The target is a bacterial DUF6876 domain-containing protein.

Target sequence: MKKHELNLDQFTGTENYYRYYDMLLTDGAHYLAEKAGCFWLMDVIWSYVISKKWANREDFLTCTLSANNSVGKVVFDDGNDNLLATQEIPYTDFPLNKIRLFIVWNGNQFVVMLPGEY

Starting minibinder: QVLRFRFNVEGKSPSALQIEFFRQFLEAVENNPAFSFDDEDDLEEIQELFQETRKQFQEFLKAVFAQ

Here is the predicted structure of the unmutated complex.
């Protein structure tokens, strides 16, 4: 049901940036957060980027959420299969089994986007 | 560190409660003079507190919605 309600392929670039604390969300990332009810995932991303663990070191990061049987796991890597962090998600109603986001440094702040917007 | 959260679960989705959780978390941290968002050590403490309190909140969601 929710898989066919999400049209992520339409996002091939962004016209707008949405402020989310000290990050930016693209059109696609904002659409995902609203339609899939996953602003909490943006909160998880926020918690890692505010710690400055990746500032001045990583220009490109990926965030992968896997969700099965209402249990999830969030994995951050550098896009080269080097693991940076993981977080267990004891409960989620996320409607897809897997989603991948890119987190890209623009020189001033991280931008969270769908892969098609990169 | 133990933060107190207040939730009205009646008629709300898990995603709505998670938005409320984050808002309450940030309010608690922003109103605590021991924390500064300009201090690197404080930011690390805030992240660790977020992980711990979010884990507790997620167990609450599981108890309410997964059963």
């Amino acid at each position: 049901m929710k898989k066919h309600e999400l049209n992520l392929d339409q996002f091939t670039g962004t016209e707008n940036y949405y402020r989310y604390y000290d990050m930016l969300l693209t059109d696609g990332a904002h659409y995902l957060a609203e339609k899939a009810g996953c602003f909490w995932l943006m909160d998880v991303i926020w918690s890692y980027v505010i710690s400055k663990k990746w500032a001045n070191r990583e220009d490109f990061l990926t965030c992968t959420l896997s969700a099965n049987n209402s249990v999830g796991k969030v994995v951050f890597d550098d896009g080269n299969d080097n693991l940076l962090a993981t977080q267990e998600i004891p409960y989620t109603d996320f409607p897809l089994n897997k989603i991948r986001l890119f987190i890209v440094w623009n020189g001033n702040q991280f931008v969270v986007m769908l892969p098609g917007e990169y | 560190q133990v933060l107190r959260f207040r939730f009205n679960v009646e008629g709300k989705s898990p995603s709505a409660l998670q938005i409320e959780f984050f808002r309450q978390f940030l309010e608690a941290v922003e109103n605590n003079p021991a924390f500064s968002f300009d201090d690197e050590d404080d930011l690390e403490e805030i992240q660790e507190l977020f992980q711990e309190t979010r884990k507790q909140f997620q167990e609450f969601l599981k108890a309410v919605f997964a059963q």

All structures and binding changes here are computed predictions, and none is confirmed by measurement.

The first design makes F25→L + Q47→R in the binder. F25, on helix 1, rests against target W46, and Q47, on helix 2, against target S47. Predicted affinity falls sharply. The binder shifts, L25 finds no steady partner, and R47 lies against target S51 and K52. A shortened hydrophobic side chain and two neighboring positive charges could both be responsible.

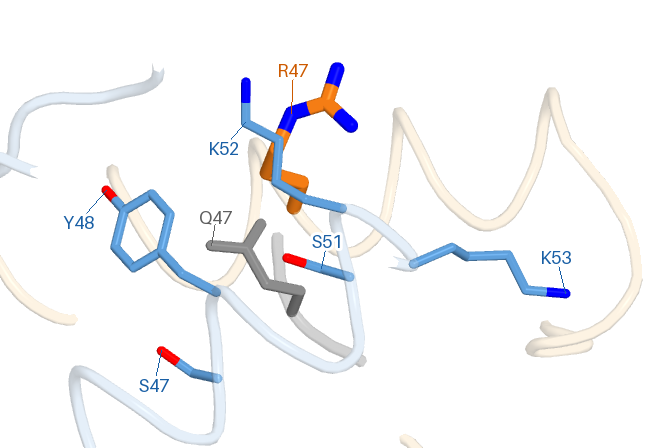
Q47→R near target S47, S51 and K52, with the old side chain gray, the new one orange and target residues blue. Dashes in these pictures mark polar contacts in a single prediction; some don't hold up in repeat predictions, and the text doesn't count them.

Next comes P14→K + F50→Y + F65→W. P14 touches target Y91 and D93, F50 covers target D43, W46 and S47, and F65 also meets Y91. Predicted affinity stands far below that of the running best, still the starting design. No reliable pose emerges, so the cost cannot be divided among the added charge and the two enlarged aromatics.

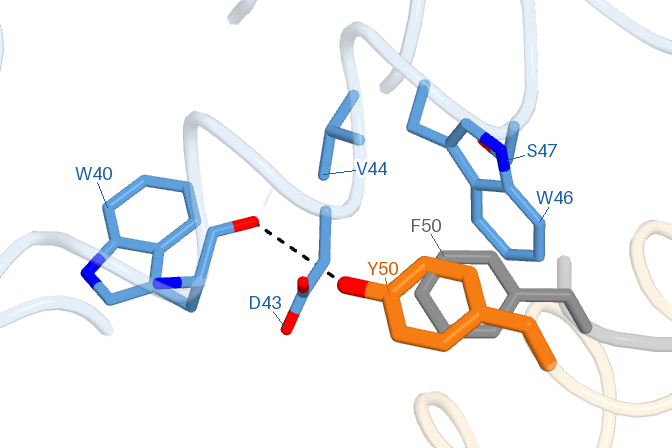
F50→Y with target D43, W46 and S47.

In Q18→N + L43→F + A66→D, the original residues contact target W40, the I50/K52 pair and Y91, respectively. The combination is predicted to weaken binding greatly. The model cannot place this binder with confidence. Extra bulk at 43 or a carboxylate beside an aromatic ring might be unwelcome, but neither is tested alone.

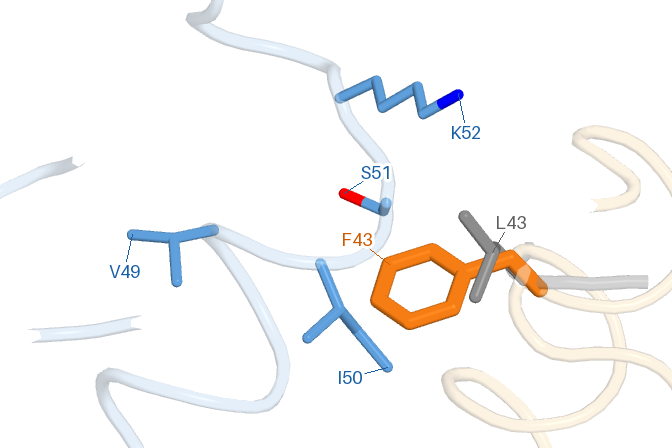
L43→F, overlaid on the earlier pose, with target I50 and K52.

E40→D + L61→F + K62→A alters both ends of helix 2, where E40 leans on target K52, and L61 and K62 on target Y91. The modelled complex appears much less stable than the running best. Its geometry is uncertain, though reshaping the packing around Y91 is one possible cause.

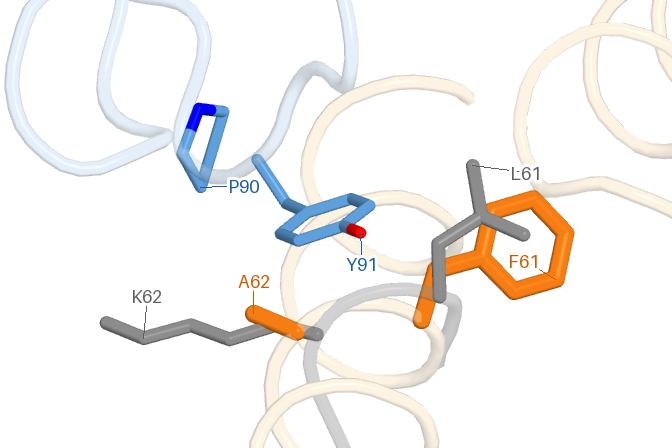
K62→A + L61→F beside target P90 and Y91.

F50→S + R54→V + Q58→I changes successive turns of helix 2. F50 lies across the target's D43–S47 stretch, R54 touches target V44, and Q58 meets target P90 while hydrogen-bonding to the Y91 backbone. Predicted engagement wanes steeply, leaving no trustworthy pose. Serine offers little of phenylalanine's surface, and isoleucine cannot make a side-chain hydrogen bond, so there are several plausible costs.

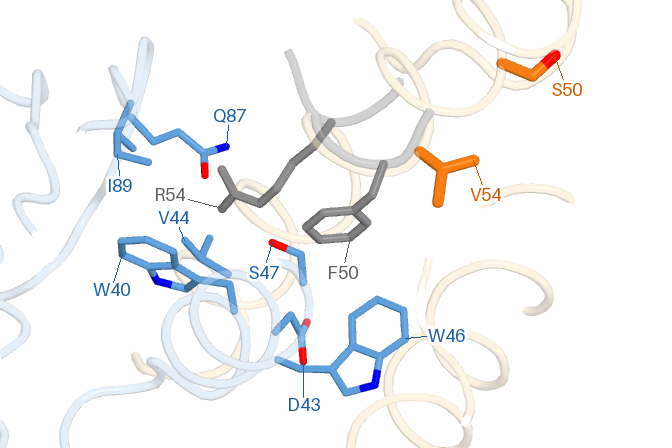
F50→S + R54→V, overlaid on the earlier pose, with target D43, V44, W46 and S47.

With Q47→H + Q51→V, one helix 2 glutamine sits on target S47 and the other only grazes target Y48 and Q87. Predicted affinity rises, and this becomes the running best. H47 contacts target Y48, S51 and K52 and hydrogen-bonds to S51. V51 settles against target Q87, to which binder R54 gains a hydrogen bond, although some packing on target W46 is lost. Histidine may suit this spot by offering a polar ring without arginine's persistent charge, but valine could share the credit.

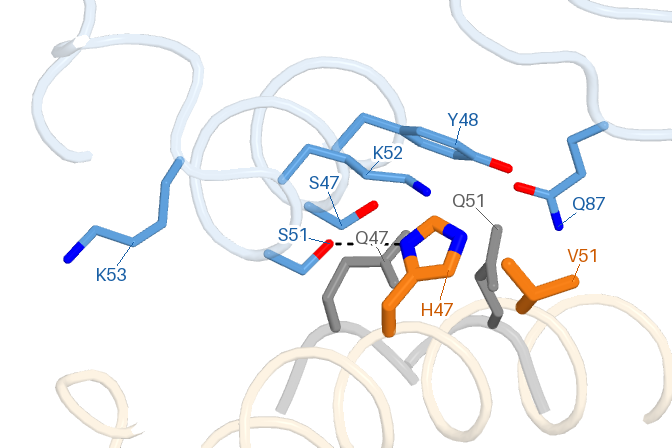
Q47→H + Q51→V among target S47, Y48, S51 and Q87.

On that background comes P14→G + E40→S. P14 still touches target Y91 and D93, while E40 now forms a salt bridge with target R57. Predicted affinity ends up well below that of the running best. G14 only brushes D93, and S40 only brushes target K53. Losing the charge pair and putting a flexible glycine into helix 1 may both hurt.

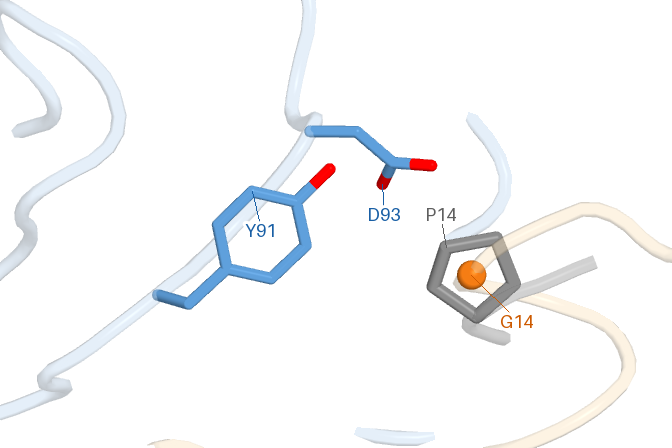
P14→G beside target Y91 and D93.

P14→V + F50→I revisits the proline beside target Y91 and D93, along with the phenylalanine, here against target S47 and S51. The pair is predicted to weaken binding markedly. V14 keeps the proline's partners, whereas binder I50 retains only S47. That casts suspicion on the loss of the ring, without proving it.

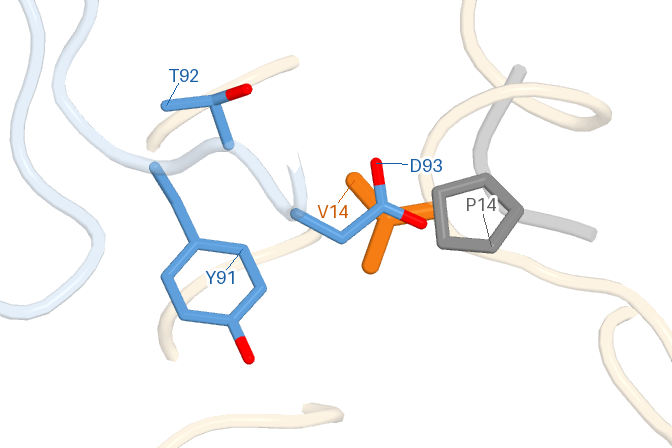
P14→V beside target Y91 and D93.

The next design is L26→F + F50→I + L61→S. L26 sits on target Y21 and W46, F50 on target S47 and S51, and L61 on target Y91. The computed complex appears far less stable than the running best and has no dependable pose. F50→I is shared with the previous design, while serine removes hydrophobic surface at 61.

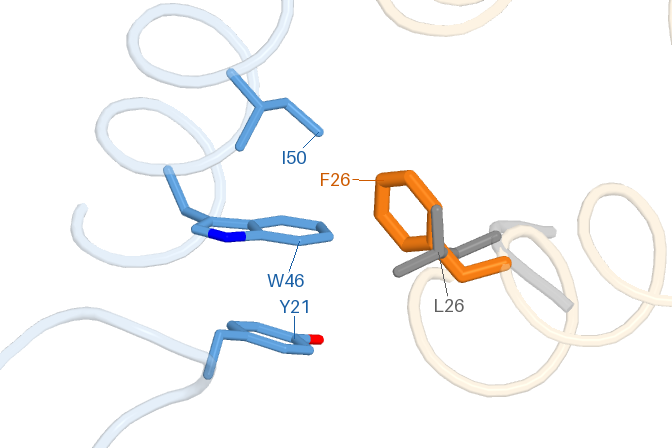
L26→F with target Y21, W46 and I50.

L26→F + R54→H pairs the same helix 1 replacement, facing target Y21 and W46, with a change to the arginine that touches target V44 and hydrogen-bonds to target S47 and Q87. Predicted engagement strengthens, and both replacements are carried forward. F26 keeps the leucine's aromatic partners, while H54 only skims target W40, V44, Q87 and I89. Binder F25 regains W46, and binder E44 gains a hydrogen bond to target S51. Fuller aromatic packing may outweigh the arginine's lost bonds, though the two replacements are not separated.

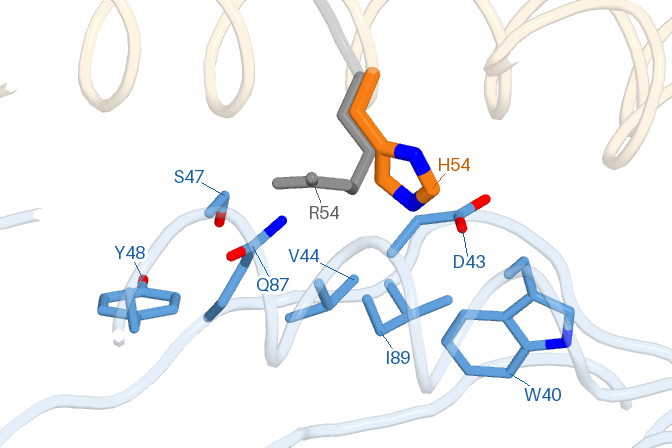
R54→H among target W40, V44, S47, Q87 and I89.

In R23→I + H47→I, the helix 1 arginine scarcely reaches target Y21, while the histidine contacts target S47 and Y48 and hydrogen-bonds to the S47 backbone. Predicted affinity drops steeply, and the binder's placement becomes uncertain. With R23 so peripheral, the likelier cause is isoleucine's inability to replace the histidine's polar contact.

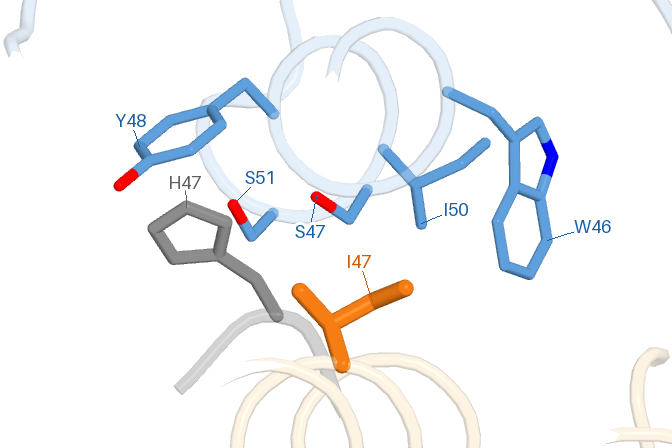
H47→I near target S47, Y48 and S51.

P14→A + E59→Q changes the proline against target Y91 and D93 and a helix 2 glutamate against target P90. Predicted affinity is about level with that of the running best, which is retained. A14 makes only glancing contact, Q59 stays on P90, and binder H54 picks up a hydrogen bond to target Q87. Neither the proline ring nor the charge at 59 seems essential, although opposing effects could cancel.

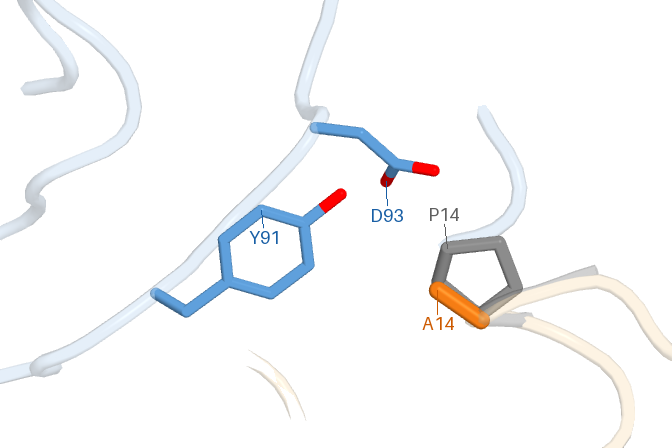
P14→A beside target Y91 and D93.

Then comes Q18→N + E44→D + E59→L. Q18 touches target W40, E44 hydrogen-bonds to target S51 and pairs with target K53, and E59 lies on target P90. The set improves predicted binding and becomes the running best. N18 keeps W40, and L59 gives P90 a nonpolar partner. D44 keeps the S51 bond and trades the salt bridge for contact with target K52, including a hydrogen bond to its backbone. The shorter acid may fit this end of the target helix better, but any of the replacements could contribute.

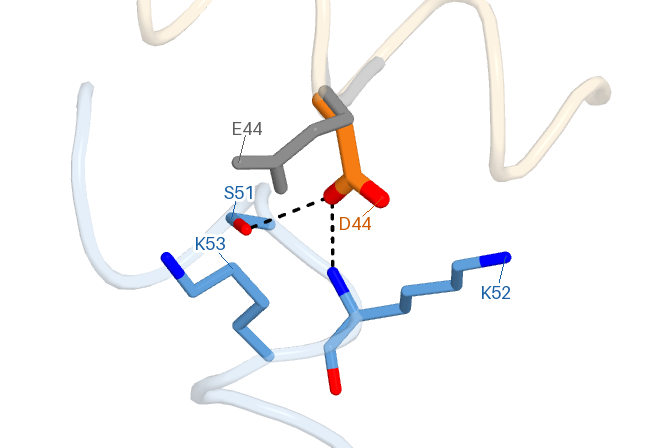
E44→D beside target S51, K52 and K53.

F50→V + K62→N replaces the ring now covering target D43, V44 and S47, and the lysine along target Y91. The modelled complex appears much less stable than the running best. N62 still meets Y91, but V50 hardly reaches S47. Binder F22 loses target Y21, and binder F25 and I46 lose target W46, suggesting that F50 helps seat the surrounding hydrophobic residues.

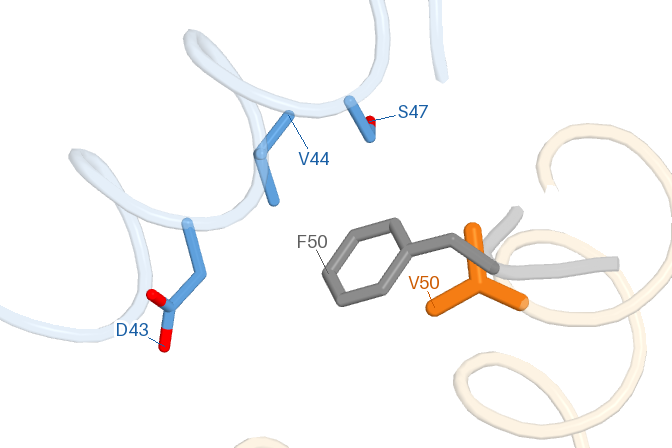
F50→V with target D43, V44 and S47.

In F50→Y + K55→L + A66→G, F50 has those same partners, K55 touches target P90 and A66 touches target Y91. Predicted engagement falls away sharply, with no convincing pose. Both designs carrying tyrosine at 50 fare badly, so the hydroxyl may fit poorly, although each has other replacements, here including a helix-weakening glycine.

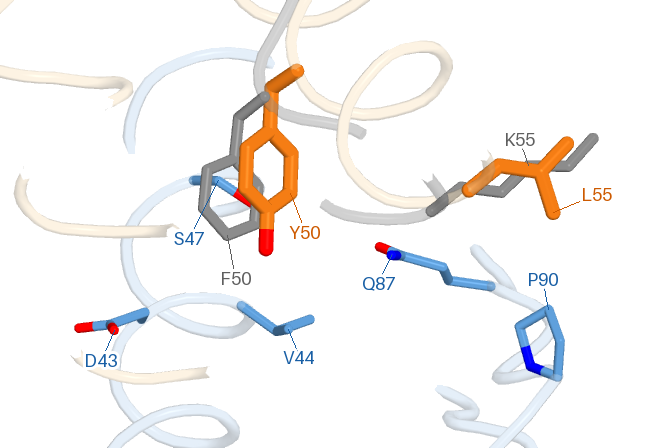
F50→Y + K55→L with target D43, V44, S47 and P90.

F22→V + I46→V trims a residue on each helix. F22 spans target Y21, D43 and W46, and I46 meets target W46 and I50. The result is a large loss of predicted affinity. V22 touches target W40 and D43, V46 has no stable contact, and binder F25 also leaves W46. New hydrogen bonds from binder S15 to target D93 apparently cannot make up for uncovering the tryptophan.

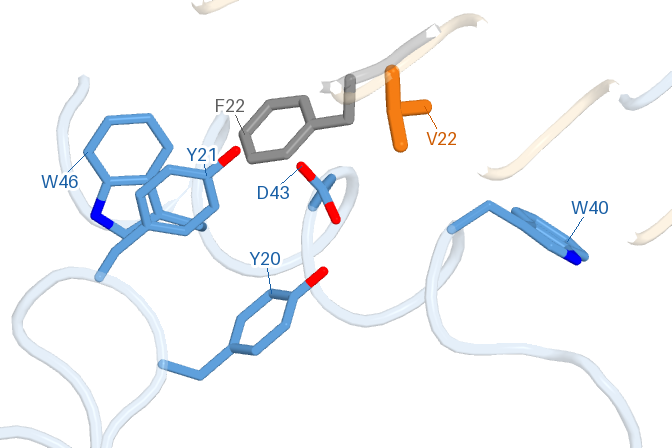
F22→V among target Y21, W40, D43 and W46.

H47→L + L61→Y changes the histidine that lies against target S47, Y48 and S51 and bonds to the S47 backbone, plus the leucine on target Y91. Predicted affinity stands far below that of the running best, and the pose is unresolved. Leucine, like isoleucine, would forfeit the hydrogen bond, though a bulkier ring at 61 may also interfere.

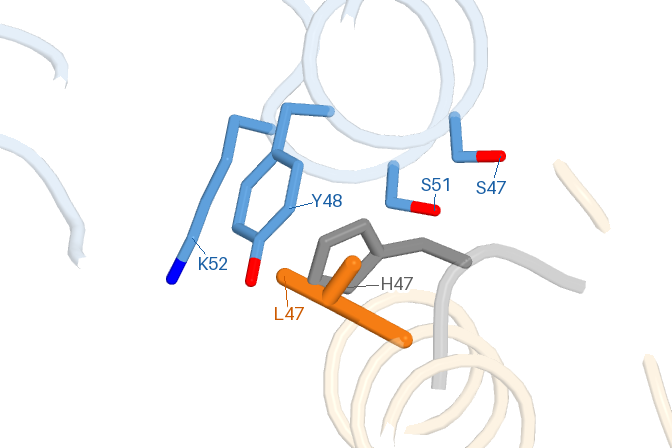
H47→L near target S47, Y48 and S51.

In D44→E + I46→K, the aspartate hydrogen-bonds to target S51 and the K52 backbone, while the isoleucine rests on target W46 and I50. The pair is predicted to weaken binding severely. The binder shifts, neither new residue holds a contact, and binder F22 and F25 both come off W46. Glutamate at 44 was tolerated earlier, so a charge in the hydrophobic patch is the stronger suspect.

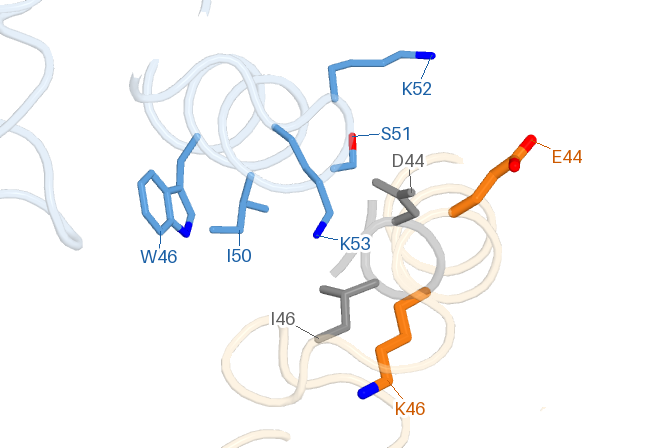
D44→E + I46→K with target W46, I50, S51 and K52.

The best design overall carries Q18→N + L26→F + E44→D + Q47→H + Q51→V + R54→H + E59→L. It has a confidently modelled interface and is predicted to bind far better than the starting design.

Final sequence: QVLRFRFNVEGKSPSALNIEFFRQFFEAVENNPAFSFDDEDDLDEIHELFVETHKQFQLFLKAVFAQ

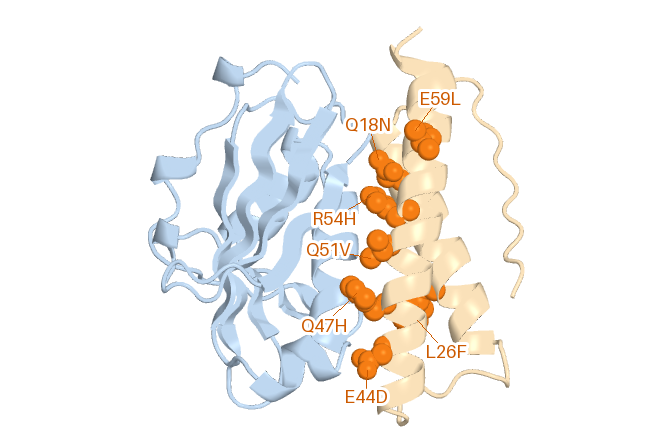
The final complex, with the target pale blue, the binder pale orange and side chains that differ from the start as orange spheres.

For this target, the predictions favor broad hydrophobic cover of its Y21, W46 and I50, supplied by binder F22, F25, F26, L43 and I46. They also favor phenylalanine at binder 50, over target D43, V44 and S47, since every design replacing it fares far worse, whether the substitute is smaller or is tyrosine.

Around target S47 to K52, they favor compact hydrogen-bonding side chains, namely binder H47 and D44, with binder D41 pairing with target K52. Further along, binder V51 meets target Q87 and H54 meets target W40 and V44. Target P90 accepts leucine at binder 59, and target Y91 is surrounded by binder P14, L61, K62, F65 and A66.

The changes to avoid appear to be smaller or charged residues against target W46, arginine or aliphatic residues at binder 47, and an aromatic or serine at binder 61. Because every replacement is tested in combination, these preferences are firmer for patches than for single residues.